User: What surface does this minibinder cover on its target, indolepyruvate oxidoreductase subunit beta from the Terrabacteria group?

Target sequence: MTKNILLTGIGGQGTITASKLLTIGLMSEGYDVKMSEVHGMSQREGQVLTHLRYGDKVYSPVVPQGEADIIMGFEELEVLRNIDYLREDGVVVLNTARFNPIGVLSGKDKYPENTKELIEARAGKVYAFDASEEAKKLGNQKVMNIILLGTIIKKMNLEEIDWDKIIEENVKEKFIEINKKALRVGIELV

Starting binder sequence: MNIDVIVRIDGEIGDFEEAHKKKDELFDKLEEIIEENYKEFEEEGLTELVREYEVELSNGMKLLATLRIYIEDGKPKGTITLVKIN

Reply: It covers a strand running from Met35 to Gly40, the following loop with Met41 and Arg44, and a helix bearing Ile16, Ser19, Lys20 and Thr23. The binder's first strand pairs with the target strand through backbone hydrogen bonds and also reaches target Pro61 and Val62. Its first helix stretches from the target helix to the Met41 loop. All structures and binding effects described here are computed, not measured.

User: With the starting design as the reference, what does I6Y do in the binder's first strand?

Reply: Predicted affinity stays about the same. Binder Ile6 rests against target Val38, and tyrosine keeps that contact while extending to Gly40. Elsewhere, binder Lys23 loses its packing against target Arg44. The larger ring brings no net benefit, so the reference stands.

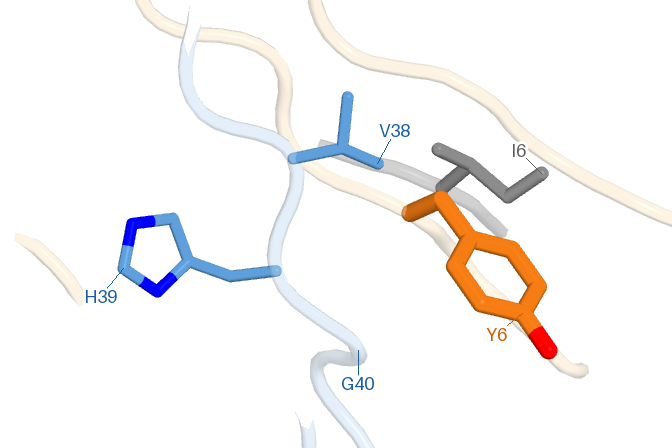
I6Y, with the old side chain in gray, the new one in orange, and target Val38, His39 and Gly40 in blue. Here and below, any dashes link polar atoms that lie close in one sampled model; the text goes by what most predictions agree on, which may be fewer bonds.

User: What about F27G, in the first helix?

Reply: This candidate is predicted to bind worse and is set aside. Binder Phe27 lies against target His39, Met41 and Arg44. The glycine version cannot be placed reliably, so its contacts are unknown, but removing the ring probably leaves a gap and may loosen the helix.

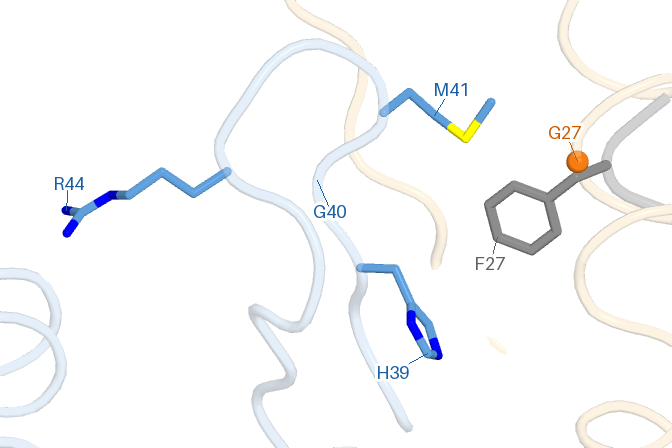
F27G near target His39, Gly40, Met41 and Arg44.

User: And F16Y, earlier in that helix?

Reply: The replacement is computed to be unfavorable, so binder Phe16 stays. Its ring covers target Met35, Ser36 and Glu37. An added hydroxyl might crowd that strand or be buried without a partner, though the tyrosine model is too uncertain to tell.

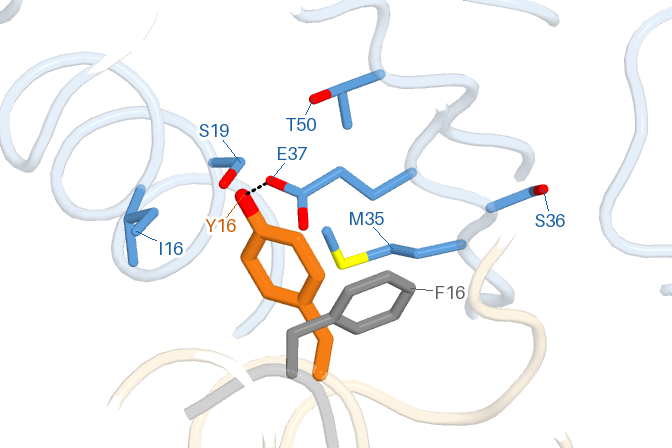
F16Y with target Ile16, Met35, Ser36 and Glu37.

User: Back on the strand, how does I6H fare?

Reply: It is predicted to bind about as well as the reference, which is kept. Histidine meets target Val38 as isoleucine does. Binder His20 gains contact with target Ile16, while binder Lys23 stops leaning on target Arg44. Position 6 seems to accept a polar ring too.

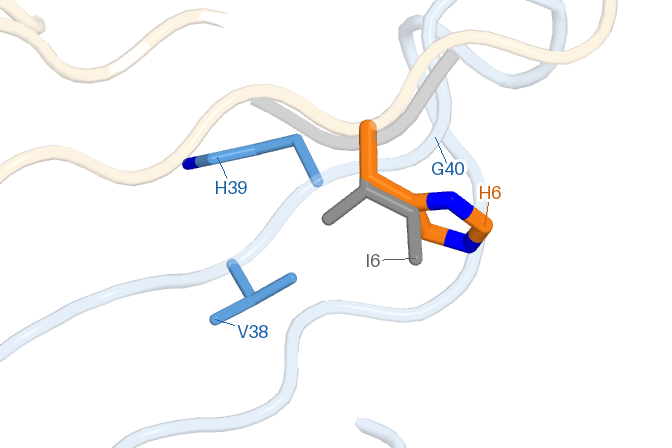
I6H beside target Val38, His39 and Gly40.

User: What happens with D10E, at the end of that strand?

Reply: Predicted affinity rises, and this candidate becomes the reference. Binder Asp10 hydrogen bonds to target Ser36 and touches Pro61, whereas glutamate keeps only the Pro61 contact. Meanwhile, binder Ile9 settles against target His39, and binder His20 against target Ile16. The longer acid may let its neighbors sit more snugly, outweighing the lost bond.

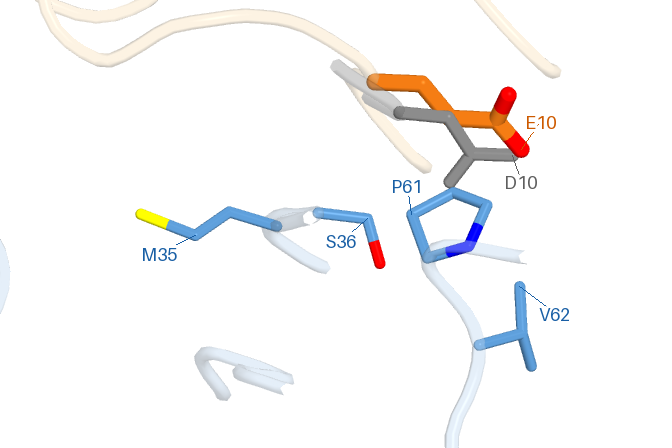
D10E among target Met35, Ser36, Pro61 and Val62.

User: With D10E in place, what does F27Y do?

Reply: Predicted affinity falls, and phenylalanine is retained. In this reference, binder Phe27 presses against target His39 and Met41. Tyrosine touches Met41 and Arg44 but trades the His39 packing for a hydrogen bond. That bond may not repay the cost of taking a hydroxyl out of water.

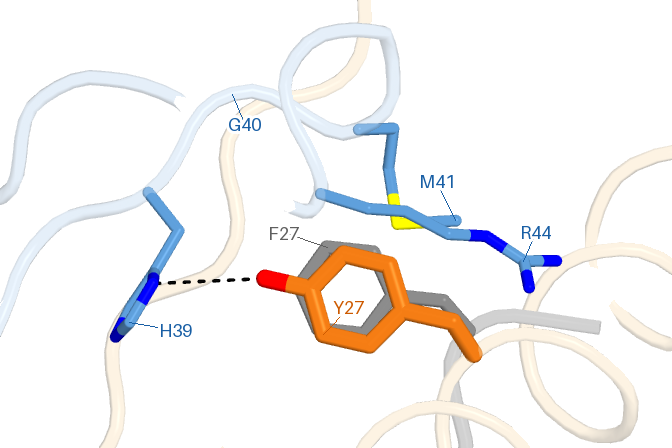
F27Y alongside target His39, Gly40, Met41 and Arg44.

User: How does F16M compare?

Reply: It is computed to be roughly neutral and is not carried forward. Methionine covers target Met35, Ser36 and Glu37 just as phenylalanine does, suggesting that a flexible nonpolar chain can stand in for the ring.

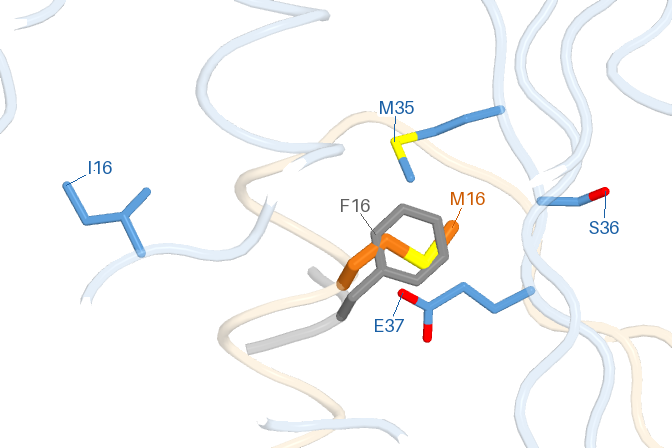
F16M near target Ile16, Met35, Ser36 and Glu37.

User: What about V7T, in the middle of the first strand?

Reply: This one is predicted to bind worse, so valine stays. The backbone hydrogen bond to target His39 survives, but threonine lacks valine's contact with target Met41, and binder Ile6 comes away from target Val38. Valine and threonine have similar shapes, so the likely problem is a hydroxyl where Met41 is better served by a methyl group.

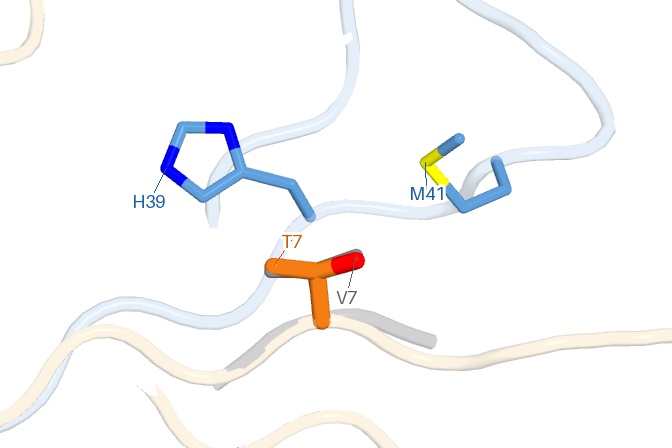
V7T with target His39 and Met41.

User: And next door, R8I?

Reply: The replacement is computed to be unfavorable and is dropped. Binder Arg8 hydrogen bonds to target Ser36 and lies along Ser36, Val38 and Val62. Isoleucine only grazes the target strand from Ser36 to Val38. It has no polar tip for the bond and appears too short to span this surface.

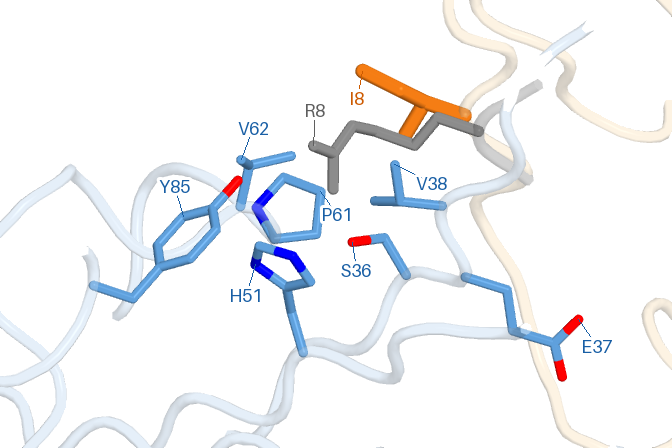
R8I amid target Ser36, Glu37, Val38 and Val62.

User: What does I34V do, far along the first helix?

Reply: It is predicted to bind better and joins D10E in the reference. Both side chains touch target Met41. Elsewhere, binder Ile13 gains contact with target Ile16, and binder Glu17 loses its salt bridge to target Lys20. A smaller side chain might let the helix settle differently, but these contacts do not clearly explain the gain.

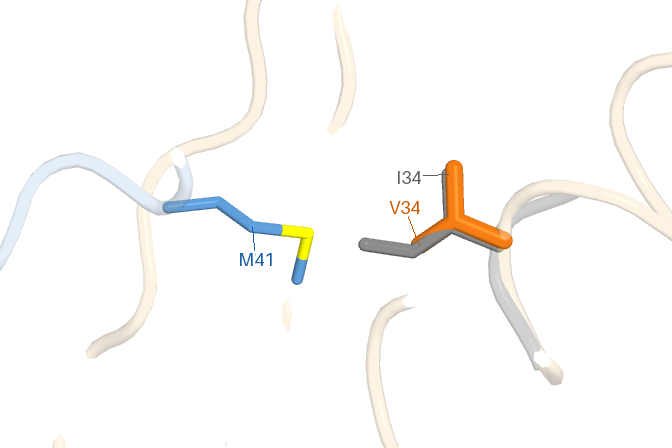
I34V next to target Met41.

User: How does R8M fare on that background?

Reply: Predicted affinity falls sharply, and arginine stays. Methionine still lies along target Ser36, Val38 and Val62, but the Ser36 hydrogen bond is gone. Binder Asp24 also moves away from the like-charged target Glu45, which does not rescue the candidate. Both replacements at position 8 suggest that arginine's charged, hydrogen-bonding tip matters, although the contacts leave methionine's larger penalty unexplained.

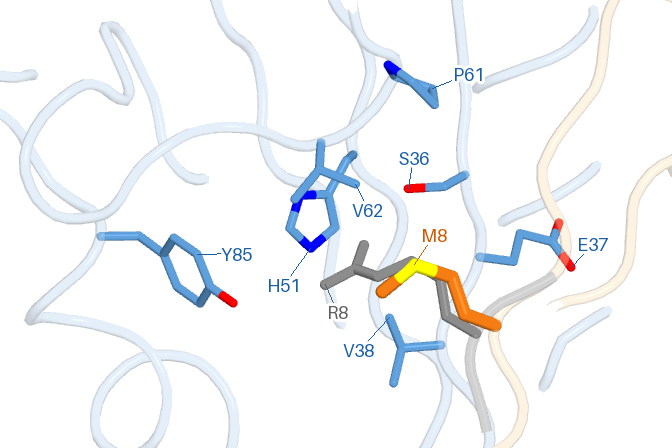
R8M with target Ser36, Glu37, Val38 and Val62.

User: What about G11L, in the loop between the binder's first strand and helix?

Reply: This replacement is computed to be favorable and enters the reference. Binder Gly11 makes a backbone hydrogen bond with target Met35, which leucine merely brushes. Binder Glu17 regains its salt bridge to target Lys20, but binder Ile6 loses packing with target Val38, and binder Ile13 and Glu17 lose it with target Ile16. With so much lost, the contacts offer no clear explanation. One possibility is that leucine makes the loop less floppy.

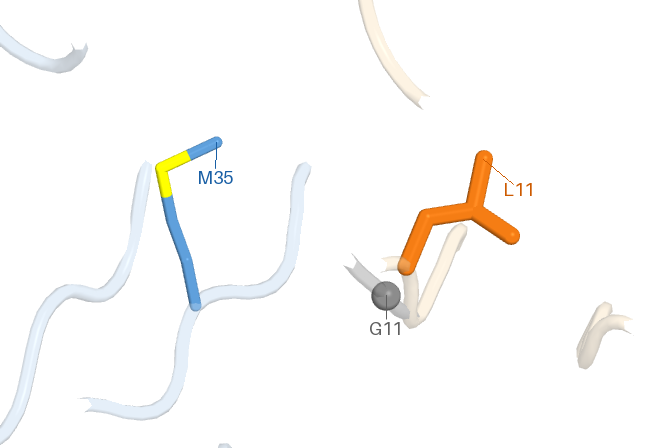
G11L beside target Met35.

User: What does F16M do now that I34V and G11L are present?

Reply: Here predicted affinity rises, making this the new reference. Methionine keeps phenylalanine's contacts with target Met35, Ser36 and Glu37 and adds Ile16. Around it, binder Glu10 meets target Ser36, binder Ile13 returns to target Ile16, and binder His20 rests against target Glu37. Since the same replacement is neutral on the earlier background, its benefit seems to depend on the surrounding sequence.

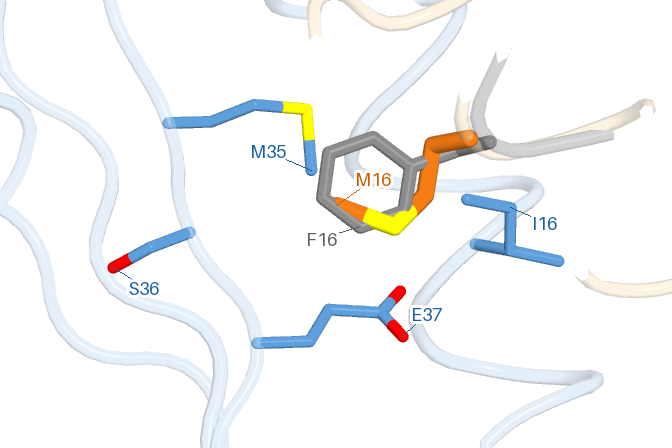
F16M alongside target Ile16, Met35, Ser36 and Glu37.

User: And D24E, in the middle of the helix?

Reply: Predicted binding hardly changes, so the reference holds. Binder Asp24 forms a salt bridge with target Arg44, while glutamate makes only glancing contact. Binder Asp28 and Glu31 also pair with that arginine, which may cushion the loss.

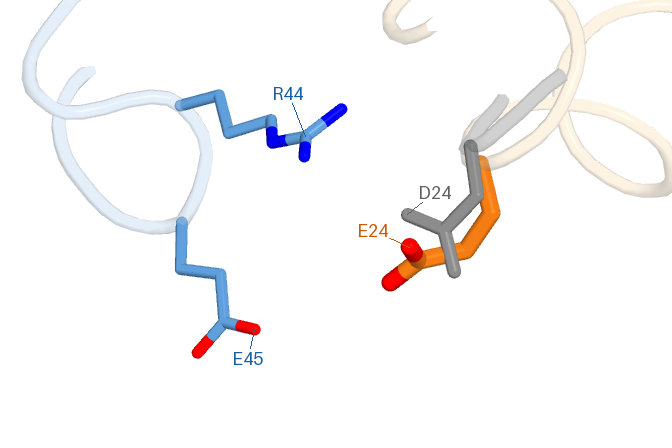
D24E near target Arg44 and Glu45.

User: What happens with V7L?

Reply: The candidate is predicted to bind about equally well, and valine is kept. Leucine preserves the backbone bond to target His39 and the contact with Met41, adding some packing against His39. Binder Asp24 also gains a hydrogen bond, involving backbone, with target Arg44. Taken with V7T, this suggests that nonpolar character matters more here than exact size.

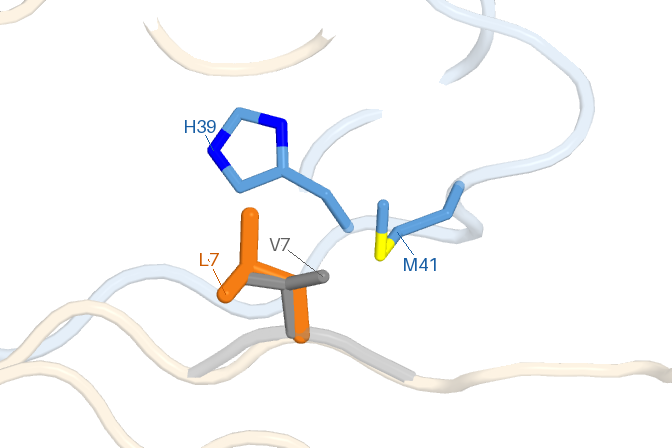
V7L beside target His39 and Met41.

User: How about I6V?

Reply: It is computed to be neutral, leaving the reference unchanged. On this background, isoleucine and valine both just skim target Val38 and His39, so trimming a carbon probably removes little that the interface uses.

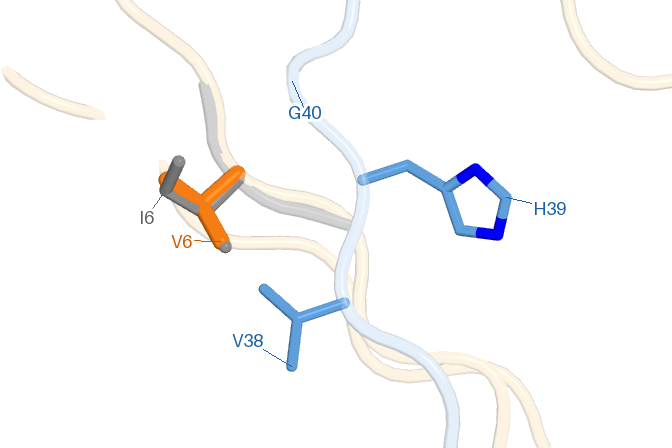
I6V with target Val38, His39 and Gly40.

User: What does I9Y do, further along the strand?

Reply: It is predicted to bind worse and is not kept. Tyrosine retains isoleucine's backbone bond to target Glu37 and its contact with His39, and adds packing against Glu37. Binder Ile6 regains target Val38 as well. However, binder Glu10, Ile13 and His20 lose their packing against target Ser36, Ile16 and Glu37, respectively. The bulky ring may push these neighbors out of place.

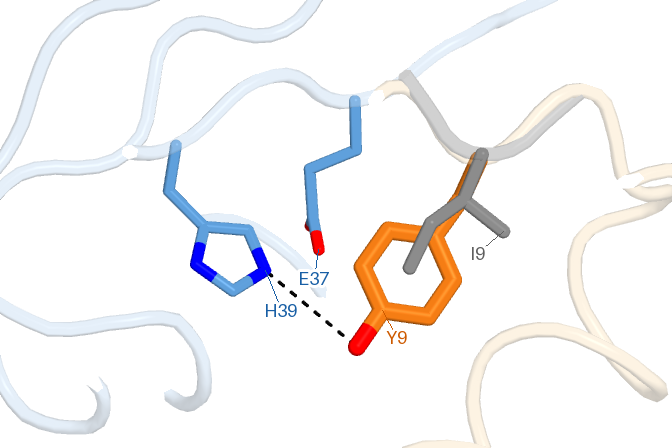
I9Y next to target Glu37 and His39.

User: And E31D, in the helix?

Reply: Predicted affinity is essentially level, so glutamate remains. Either acid touches target Met41 and forms a salt bridge with Arg44, so the shorter chain apparently reaches far enough.

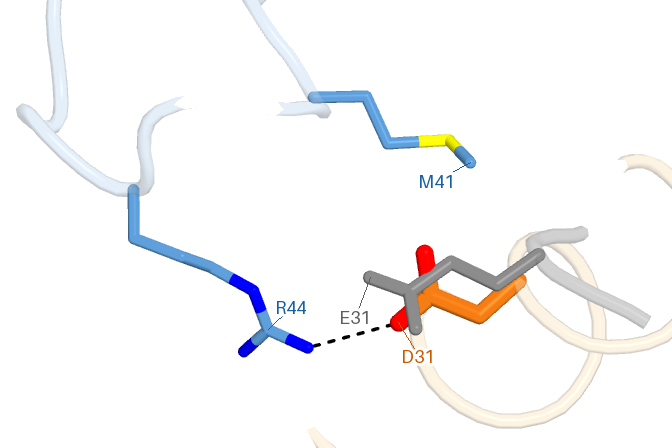
E31D near target Met41 and Arg44.

User: Which design comes out best overall?

Reply: The one carrying D10E, G11L, F16M and I34V. It is predicted to bind far better than the starting design, and its interface is modelled with confidence.

Its sequence: MNIDVIVRIELEIGDMEEAHKKKDELFDKLEEIVEENYKEFEEEGLTELVREYEVELSNGMKLLATLRIYIEDGKPKGTITLVKIN

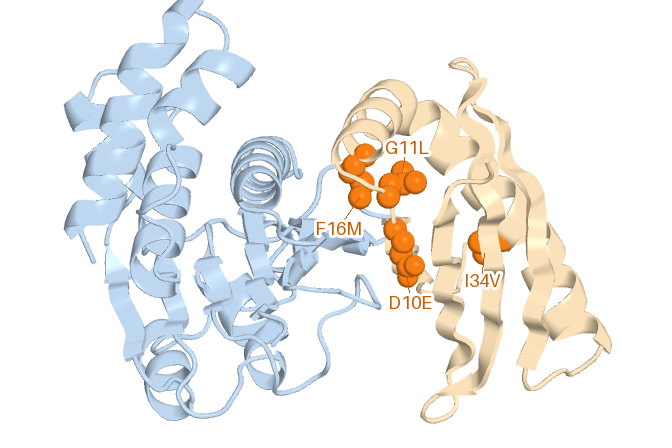
The final complex, with the target in pale blue, the binder in pale orange, and side chains that differ from the start as orange spheres.

User: So what does this target want from a binder?

Reply: The predictions favor a strand that pairs with the target's own, with binder Val5, Val7 and Ile9 making backbone hydrogen bonds to target Met41, His39 and Glu37. On that strand they favor nonpolar valine or leucine at position 7, arginine at 8 to bond with target Ser36, isoleucine over tyrosine at 9, and glutamate over aspartate at 10. Position 6 tolerates every replacement tried, and leucine is preferred to glycine in the loop at 11.

On the helix, they favor nonpolar side chains: binder Ile13 against the target helix, Met16 across the target strand, and Phe27 and the compact Val34 around target Met41. The advantage of Met16 appears only once G11L and I34V are present. Binder Glu17 pairs with target Lys20, binder His20 bonds to target Glu37, and acids at binder positions 24, 28 and 31 surround target Arg44, with either acid acceptable at 24 and 31.

The predictions argue against hydroxyl-bearing replacements at binder positions 7, 9, 16 and 27, against stripping the ring from Phe27, and especially against exchanging Arg8 for a nonpolar residue, even one that covers the same surface.